The target is a cupin from Bacillota: MSLSNIDETKIVTLPDGLYKNVQGQVLISPANGSDENVLRLFHIAQGGFSANHEHDFPHYIYVLEGEGTIELNHEKFPIRAGSYAFVPNNAQHQLVNTATTGQTLKFLCMVPVEGHKGFPE

The starting binder is a nanobody of 118 residues: QVQLQESGGGLVQAGGSLRLSCAASAAIDEFFYMGWYRQAPGKERAAAAAAFLNGSIYAADSVKGRFTISRDNAKNTVYLQMNSLKPEDTAVYYCAASDVSGISGTYWGQGTQVTVSS

Backbone model:
Amino acid sequence: MSLSNIDETKIVTLPDGLYKNVQGQVLISPANGSDENVLRLFHIAQGGFSANHEHDFPHYIYVLEGEGTIELNHEKFPIRAGSYAFVPNNAQHQLVNTATTGQTLKFLCMVPVEGHKGFPE
Amino acid sequence: QVQLQESGGGLVQAGGSLRLSCAASAAIDEFFYMGWYRQAPGKERAAAAAAFLNGSIYAADSVKGRFTISRDNAKNTVYLQMNSLKPEDTAVYYCAASDVSGISGTYWGQGTQVTVSS
């Protein structure tokens, strides 16, 4: 059982290259006793992007703040606060912060524990 | 620190195949991702293909369906199978590995030349 706040949660910086200007926070994981899924919070600063990749596990995404695009199988769709997305297995995807105001694109991302393997902590 | 050694580059005719290898001096199941970047003449270095520890794959649009990345954790080696090669694939290919600690970023190999003749 775990109850906390993002103010108390470690922030990790994802390595530049396939990511740009991305930080993450692991909110719920096996460390909290969740053995099926991991809930993560991501922050993409202006000009930043997540990795453009595909994999055999899904993402469940909810956008909390900011604006940008999500690319799904080579089509780009706008996203903003309140947008949600299901990224099915093997769908190519990338999230991009397109704001010109300096606002951070902030979103929740849930994956099965297999999809969290190797994530920086 | 971590040493990355590429091999397998060379000269090949268009339509041919090459297999690149990248041997690491440390266990590769501790990197967030490993893969290849390439730098063509007059261009900036760009990611070509990468494999993440969680099974995720990145491939640039220009190489999808032609390049396949794979890993052999027992040999601490990552492979890039390059099929249906085109003159546009001519570049120096650099192995890269991203540290899971998150502090230093990326380790780089010295590069191996791939030249595809028309």
């Amino acid at each position: 059982m775990s109850l906390s706040n993002i103010d108390e949660t470690k922030i990790v910086t994802l390595p530049d290259g396939l990511y740009k200007n991305v930080q993450g926070q692991v909110l719920i994981s096996p460390a909290n006793g969740s053995d099926e899924n991991v809930l993560r919070l991501f922050h993409i600063a202006q000009g930043g992007f997540s990795a453009n990749h595909e994999h055999d596990f899904p993402h469940y995404i909810y956008v909390l703040e900011g604006e940008g695009t999500i690319e799904l199988n080579h089509e780009k769709f706008p996203i903003r606060a309140g947008s949600y997305a299901f990224v099915p297995n093997n769908a190519q995807h990338q999230l991009v912060n397109t704001a010109t105001t300096g606002q951070t694109l902030k979103f929740l991302c849930m994956v099965p524990v297999e999809g969290h393997k190797g994530f920086p902590e | 620190q971590v040493q990355l050694q590429e091999s397998g580059g060379g000269l090949v005719q268009a339509g041919g195949s090459l297999r690149l290898s990248c041997a690491a001096s440390a266990a590769i199941d501790e990197f967030f991702y490993m893969g290849w970047y390439r730098q063509a003449p007059g261009k900036e270095r760009a990611a070509a293909a990468a494999a993440f520890l969680n099974g995720s794959i990145y491939a640039a649009d220009s190489v999808k369906g032609r390049f396949t990345i794979s890993r052999d954790n027992a040999k601490n080696t990552v492979y890039l199978q390059m099929n249906s090669l085109k003159p546009e694939d001519t570049a120096v290919y650099y192995c890269a590995a991203s540290d899971v600690s998150g502090i230093s970023g990326t380790y780089w190999g010295q590069g191996t030349q791939v030249t595809v003749s028309s």

The site consists mostly of target loops. Binder F32 and Y33 in CDR1, with S98 in CDR3, meet the target stretch from P15 to Y19. CDR2 runs alongside target N52 to F57 and also reaches L18, Y19 and the segment from G115 to G118. Numbering is sequential along each chain, not by an antibody scheme. All structures and binding effects described here are computed, and none is measured.

## Mutant 1: L53D

Binder L53, in CDR2, rests against target K117 and G118. Replacing it with aspartate is expected to reduce affinity greatly, so the starting design remains the running best. The mutant has no reliable binding geometry. A nearby lysine might seem to invite an acid, but leucine probably uses the nonpolar part of that side chain.

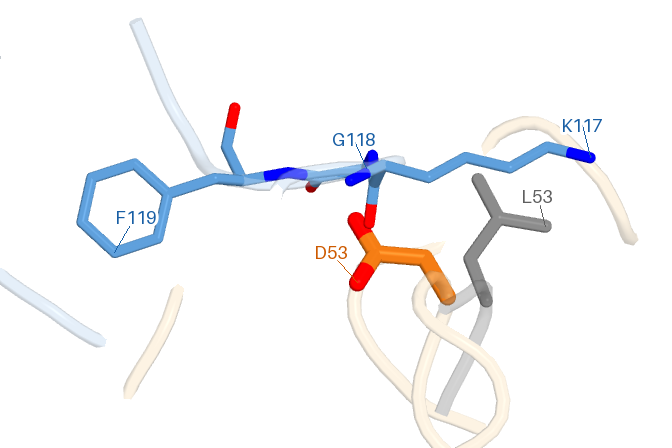
L53D beside target K117, G118 and F119, with the old side chain gray, the new one orange and target residues blue. Here and below, any dashes link polar atoms that lie close in one sampled model; the text counts only contacts that most of the models share.

## Mutant 2: N54R

Binder N54, in CDR2, contacts target F57, G115 and K117 and hydrogen-bonds to the G115 backbone. Arginine is computed to be highly unfavorable and is dropped. No dependable complex emerges, perhaps because the long, charged side chain cannot fit where a short amide does.

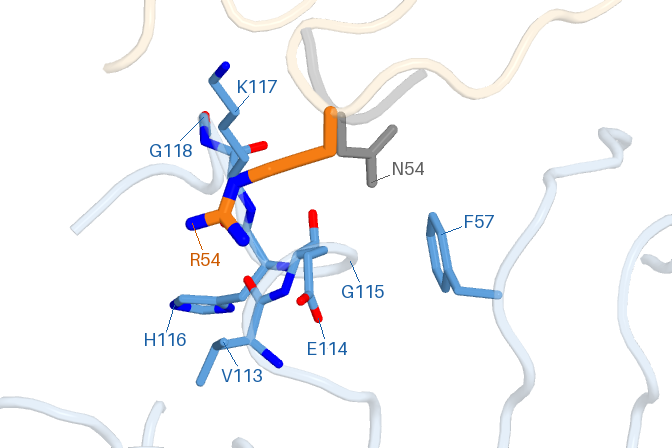
N54R near target F57 and V113 to G118.

## Mutant 3: F52Y+N54I+G55D

In CDR2, F52 lies against target L18 and Y19, N54 bonds to target G115, and G55 grazes target H55. Changing all three is expected to reduce affinity sharply, and none is kept. The binder cannot be placed with confidence. Isoleucine has no side-chain hydrogen bond to offer, although any of the three could be responsible.

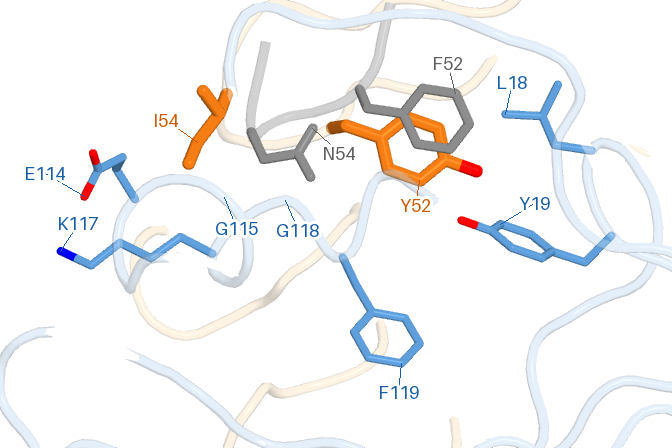
F52Y and N54I with target L18, Y19, G115 and K117.

## Mutant 4: Y33M

The ring of binder Y33, in CDR1, leans on target L18. Methionine is computed to be strongly unfavorable, so tyrosine stays. The mutant's binding mode is uncertain. A flexible chain may be a poor replacement for a flat ring that both covers the leucine and supports neighboring binder residues.

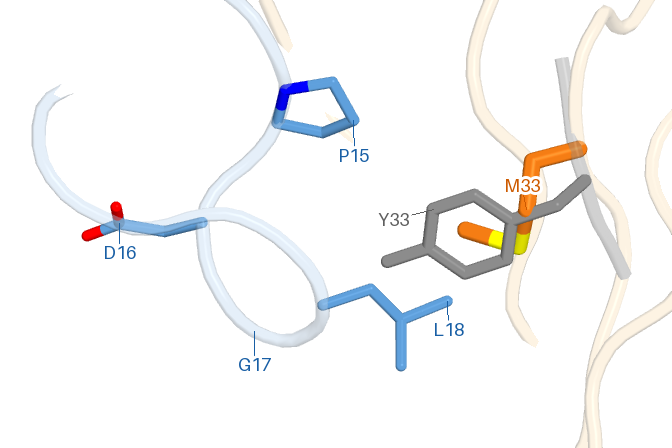
Y33M beside target P15 to L18.

## Mutant 5: F52W

Binder F52, which touches target L18 and Y19, becomes tryptophan. The substitution is expected to enhance affinity, and this mutant becomes the running best.

W52 keeps both contacts, reaches target A51 and H53, and hydrogen-bonds to target Y19. Binder Y33 now also meets Y19, while binder V100 meets target P15 and P120. The larger indole probably helps by bridging two target loops and supplying a hydrogen-bond donor that phenylalanine lacks.

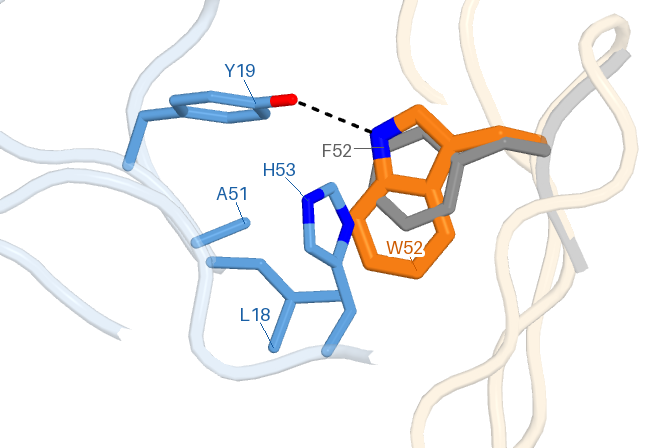
F52W among target L18, Y19, A51 and H53.

## Mutant 6: S56G

Binder S56, in CDR2, sits against target H53 and H55. Glycine is expected to leave affinity about the same and is not adopted here. G56 only brushes target E54 and H55, suggesting that the serine's contacts contribute little overall.

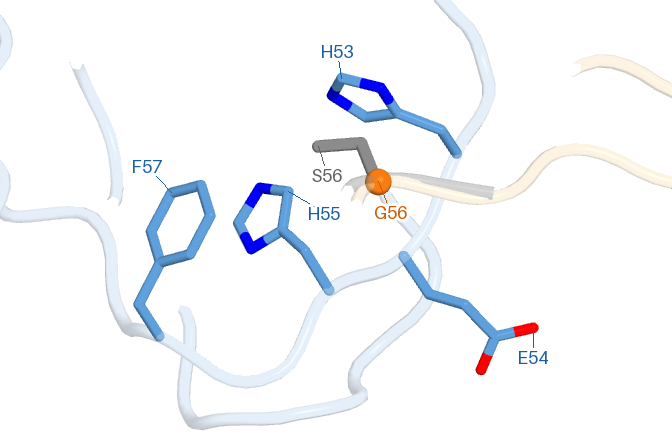
S56G with target H53, E54, H55 and F57.

## Mutant 7: V100T

Binder V100, in CDR3, contacts target P15 and P120. Threonine, similar in shape but polar, is computed to be roughly neutral, and the running best stands. T100 lies against target G118 instead, apparently exchanging one modest interaction for another.

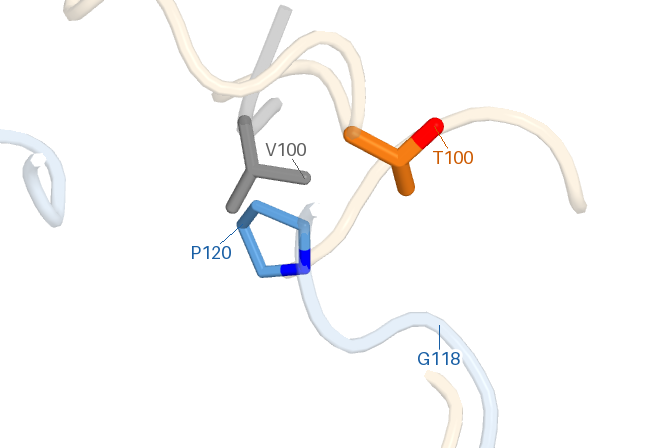
V100T near target G118 and P120.

## Mutant 8: S56G+V100T+T106L

The previous two substitutions, at S56 by the target histidines and V100 by the target prolines, are joined by a change at CDR3 residue T106, which skims target D16. The combination is computed to be favorable, and all three enter the running best.

T100 now makes a main-chain hydrogen bond with the backbone of target E121. G56 lightly touches target E54 and H55, as L106 does target P15 and D16. The first two substitutions are neutral separately, but T106L is not tested alone, so the gain may come from leucine or from a joint adjustment of the loops.

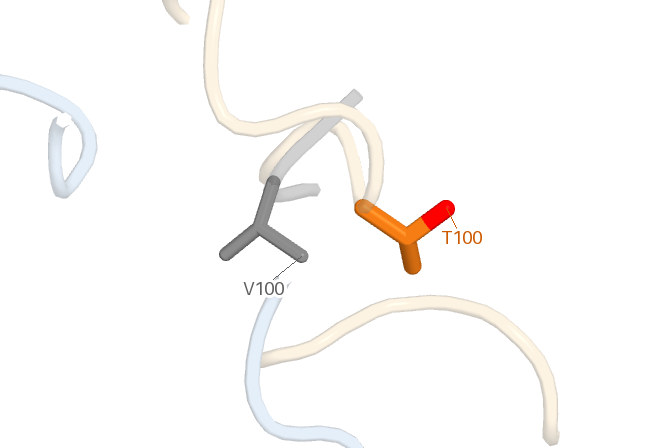
V100T, with no target residue close enough to be drawn.

## Mutant 9: G55A+G105L+L106R

These binder residues make only glancing contacts: G55 with target E54 and H55, G105 in CDR3 with target P15, and L106 with target P15 and D16. Enlarging all three is expected to reduce affinity severely, and the mutant is discarded. It yields no reliable pose. The glycines may allow close approaches or backbone shapes that side chains obstruct, though arginine could also contribute.

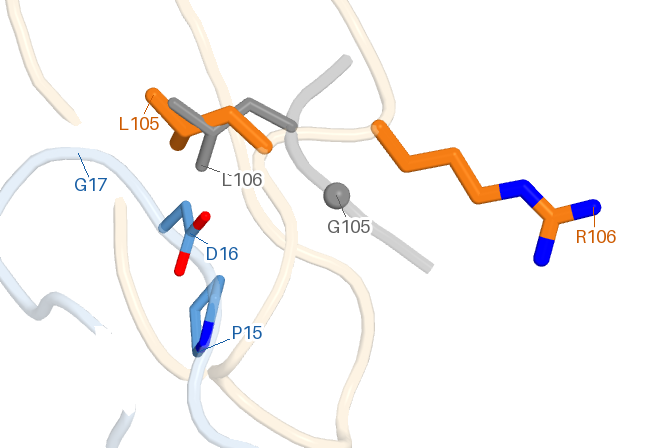
G105L and L106R beside target P15, D16 and G17.

## Mutant 10: Y33L+L53D+N54Q

Binder Y33 covers target L18 and Y19, L53 meets target K117 and G118, and N54 bonds to target G115. Their joint replacement is computed to be very unfavorable and is not retained. The complex is poorly defined. Since L53D alone is damaging in the starting design, this result says little about the other two substitutions.

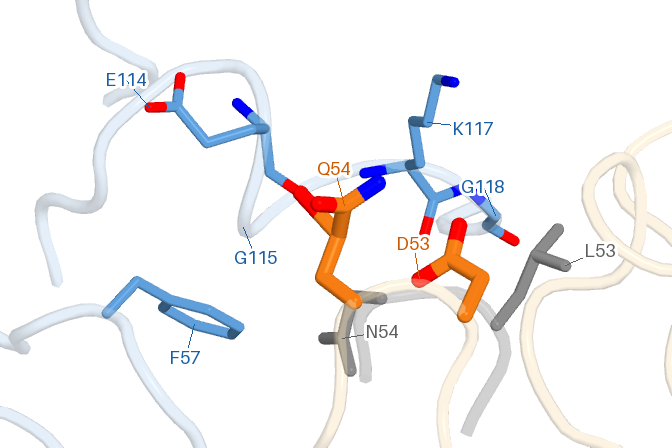
L53D and N54Q with target F57, G115, K117 and G118.

## Mutant 11: G55E

Binder G55, just within reach of target E54 and H55, now changes alone. Glutamate is expected to reduce affinity greatly, so glycine remains. No convincing pose is found. Added bulk, negative charge or lost backbone freedom could each be the cause; a residue with little direct contact can still be hard to replace.

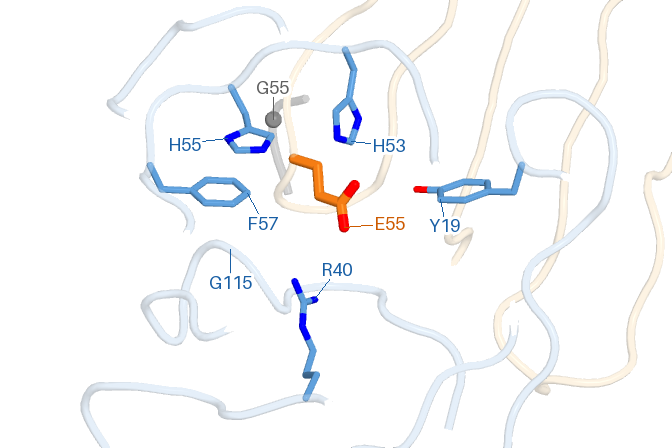
G55E among target Y19, R40, H53, H55, F57 and G115.

## Mutant 12: L106I

Binder L106 lies at the fringe of target P15 and D16. Its isomer isoleucine is computed to make no appreciable difference, and leucine is kept. I106 makes the same light contacts, so the exact branching seems unimportant here.

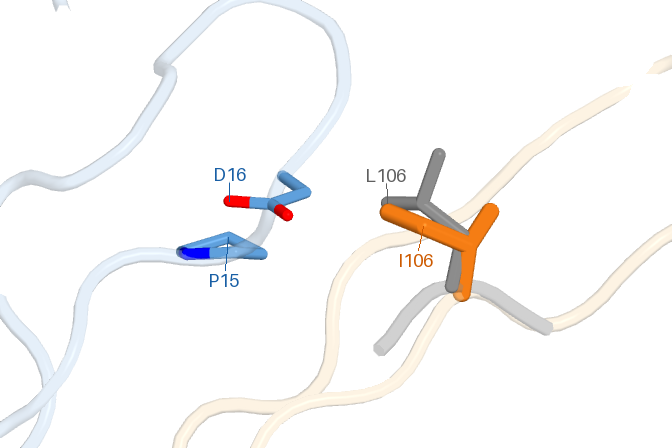
L106I next to target P15 and D16.

## Mutant 13: W52F+N54D+G102N

Binder W52 spans target L18, Y19, A51 and H53, N54 bonds to target G115, and G102 in CDR3 grazes target V12, T13 and P120. This mutant is expected to reduce affinity and is set aside.

F52 loses target A51 and the hydrogen bond to Y19. D54 still meets target F57 and G115, but loses K117 and the bond to G115. N102 has no consistent contact, and the bond between binder T100 and target E121 disappears. Reversing the favorable F52W probably explains part of the loss, but the effects cannot be separated.

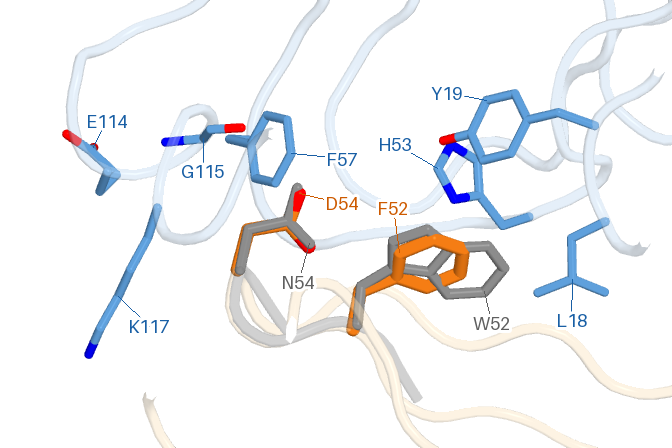
W52F and N54D with target L18, Y19, H53, F57 and G115.

## Mutant 14: N54L

Leucine replaces binder N54, which nestles among target F57, G115 and K117. The substitution is computed to be strongly unfavorable and is rejected. The binder has no trustworthy placement. Because leucine is close to asparagine in size, the likely missing feature is the flat, polar amide and its bond to the target backbone.

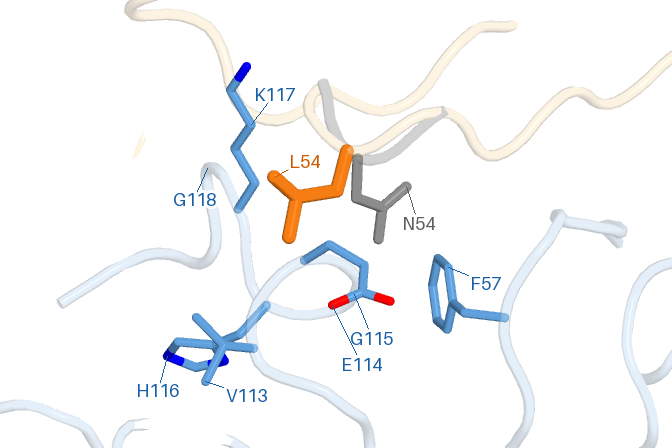
N54L near target F57 and V113 to G118.

## Mutant 15: L106K

Binder L106, in light contact with target P15 and D16, becomes lysine. This is expected to reduce affinity, and leucine stays. K106 hydrogen-bonds to target D16, but through that residue's backbone rather than its carboxylate. The new bond may not repay the cost of drawing a charged group out of water.

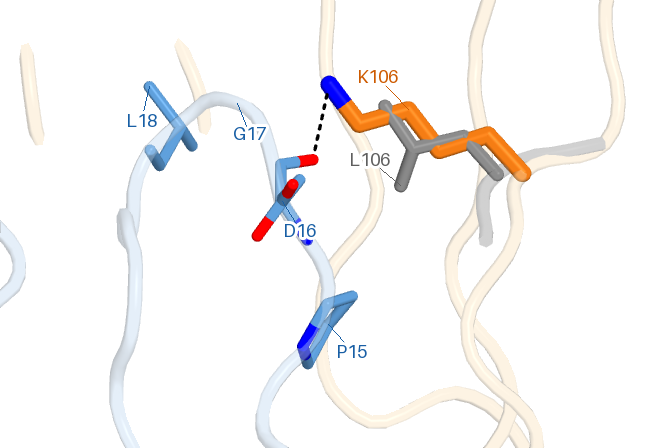
L106K beside target P15 to L18.

## Mutant 16: S104G

Binder S104, in CDR3, scarcely reaches target P15. Removing its side chain is computed to be favorable, giving a new running best.

The backbone of G104 hydrogen-bonds to the backbones of target T13 and D16, and binder framework residue Y37 gains contact with target G17. Glycine probably lets CDR3 bend or approach closely enough for the two main chains to pair.

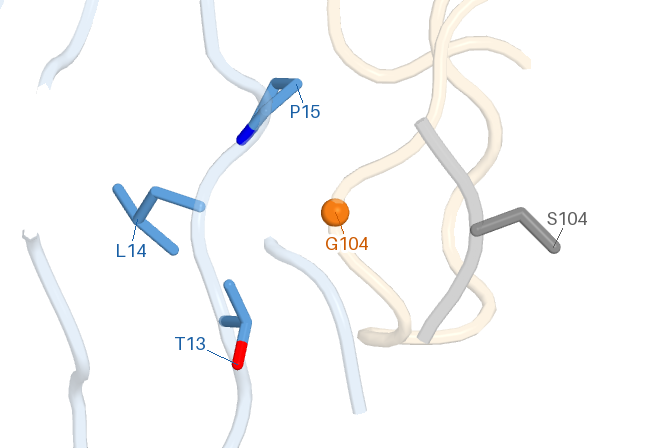
S104G with target T13, L14 and P15.

## Mutant 17: L53Y+G55N+Y58H

In CDR2, L53 contacts target K117 and G118, G55 brushes target E54 and H55, and Y58 rests on target L18 and N52. Replacing them is expected to reduce affinity steeply, leaving the running best unchanged. No secure binding mode emerges. Every mutant lacking G55 fares badly, making it a suspect, but the other two substitutions are not cleared.

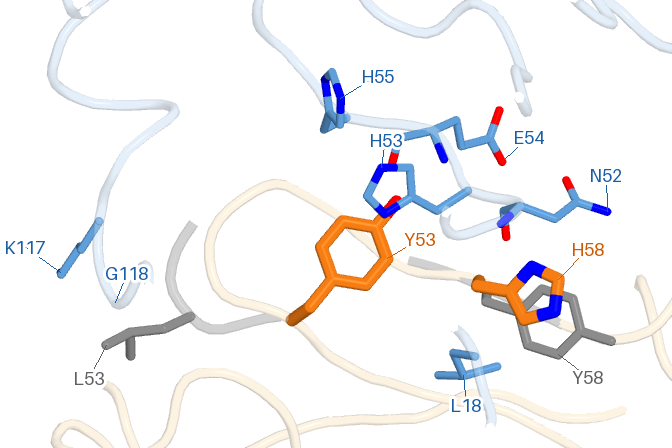
L53Y and Y58H with target L18, N52 to H55, K117 and G118.

## Mutant 18: I57V+S98Y+G104P

Binder I57, in CDR2, pairs its backbone with that of target E54, S98 touches target P15, and G104 bonds to target T13 and D16. The combination is computed to be highly unfavorable and is not carried forward.

V57 keeps its bond, Y98 contacts target P15 and P120, and binder T100 also gains P120. However, P104 has no stable contact, binder F32 loses target L14 and P15, and binder Y37 loses target G17. Proline, rigid and lacking a backbone NH, plausibly breaks the pairing, while the bulky tyrosine may displace F32.

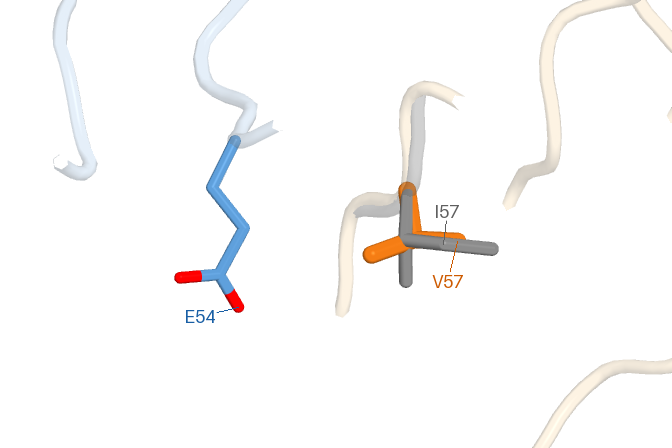
I57V beside target E54.

## Mutant 19: F32I+S98L+S101Q

Binder F32 is surrounded by target L14, P15, Y19, G118, F119 and P120. In CDR3, S98 meets target P15 and S101 skims target K10 and E121. This mutant is expected to reduce affinity greatly and is dropped. Its pose is unresolved. Loss of the extensively packed ring is a likely cause, although F32I is never tested alone.

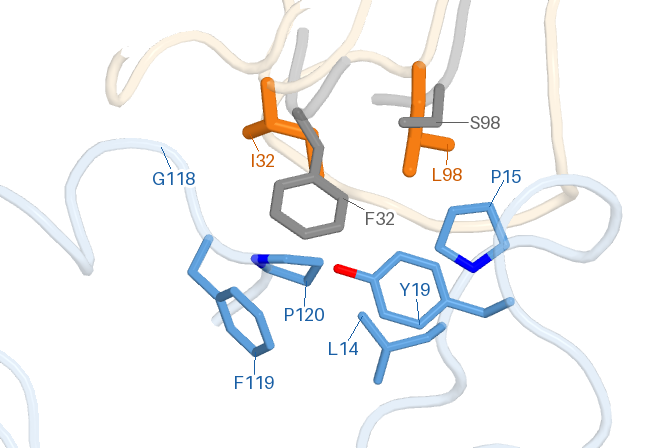
F32I and S98L among target L14, P15, Y19 and G118 to P120.

## The resulting design

The best design overall is mutant 16, which carries F52W+S56G+V100T+S104G+T106L and is predicted to bind far better than the start, with a confidently modelled interface.

Its sequence is: QVQLQESGGGLVQAGGSLRLSCAASAAIDEFFYMGWYRQAPGKERAAAAAAWLNGGIYAADSVKGRFTISRDNAKNTVYLQMNSLKPEDTAVYYCAASDTSGIGGLYWGQGTQVTVSS

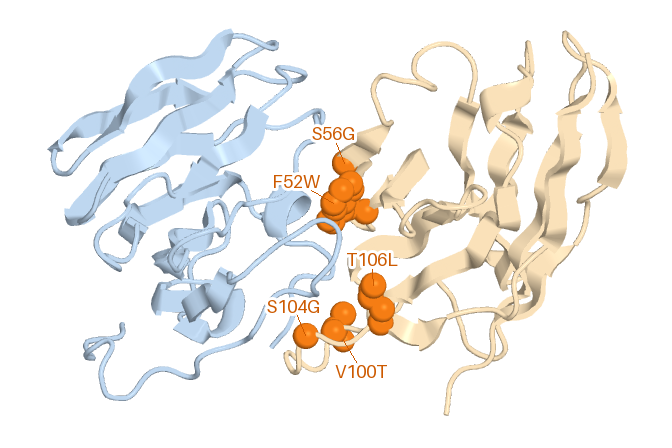
The whole final complex, with the target pale blue, the binder pale orange and side chains that differ from the start as orange spheres.

## What this target favors

The predictions favor aromatic cover for target P15, L18 and Y19, supplied by binder F32, Y33, W52 and Y58. Single substitutions support tryptophan over phenylalanine at 52 and tyrosine over methionine at 33. The case for F32 and Y58 rests on their contacts and on combined mutants. In CDR2, the preferred pattern is nonpolar L53 against target K117, the short amide of N54 at target G115, and glycine at 55.

Backbone pairing completes the modelled interface: binder I57 with target E54, binder G102 with target T13, and binder G104 with target T13 and D16. Glycine is favored at binder position 104, and leucine or isoleucine at 106, while 56 and 100 tolerate the small changes tried.

The predictions argue against an acid at binder position 53, a long or nonpolar side chain at 54, added bulk at 55, positive charge at 106 and, less certainly, proline at 104. A nearby opposite charge on the target is not sufficient reason to add a charged residue, since close packing and backbone hydrogen bonds appear to count for more at this site.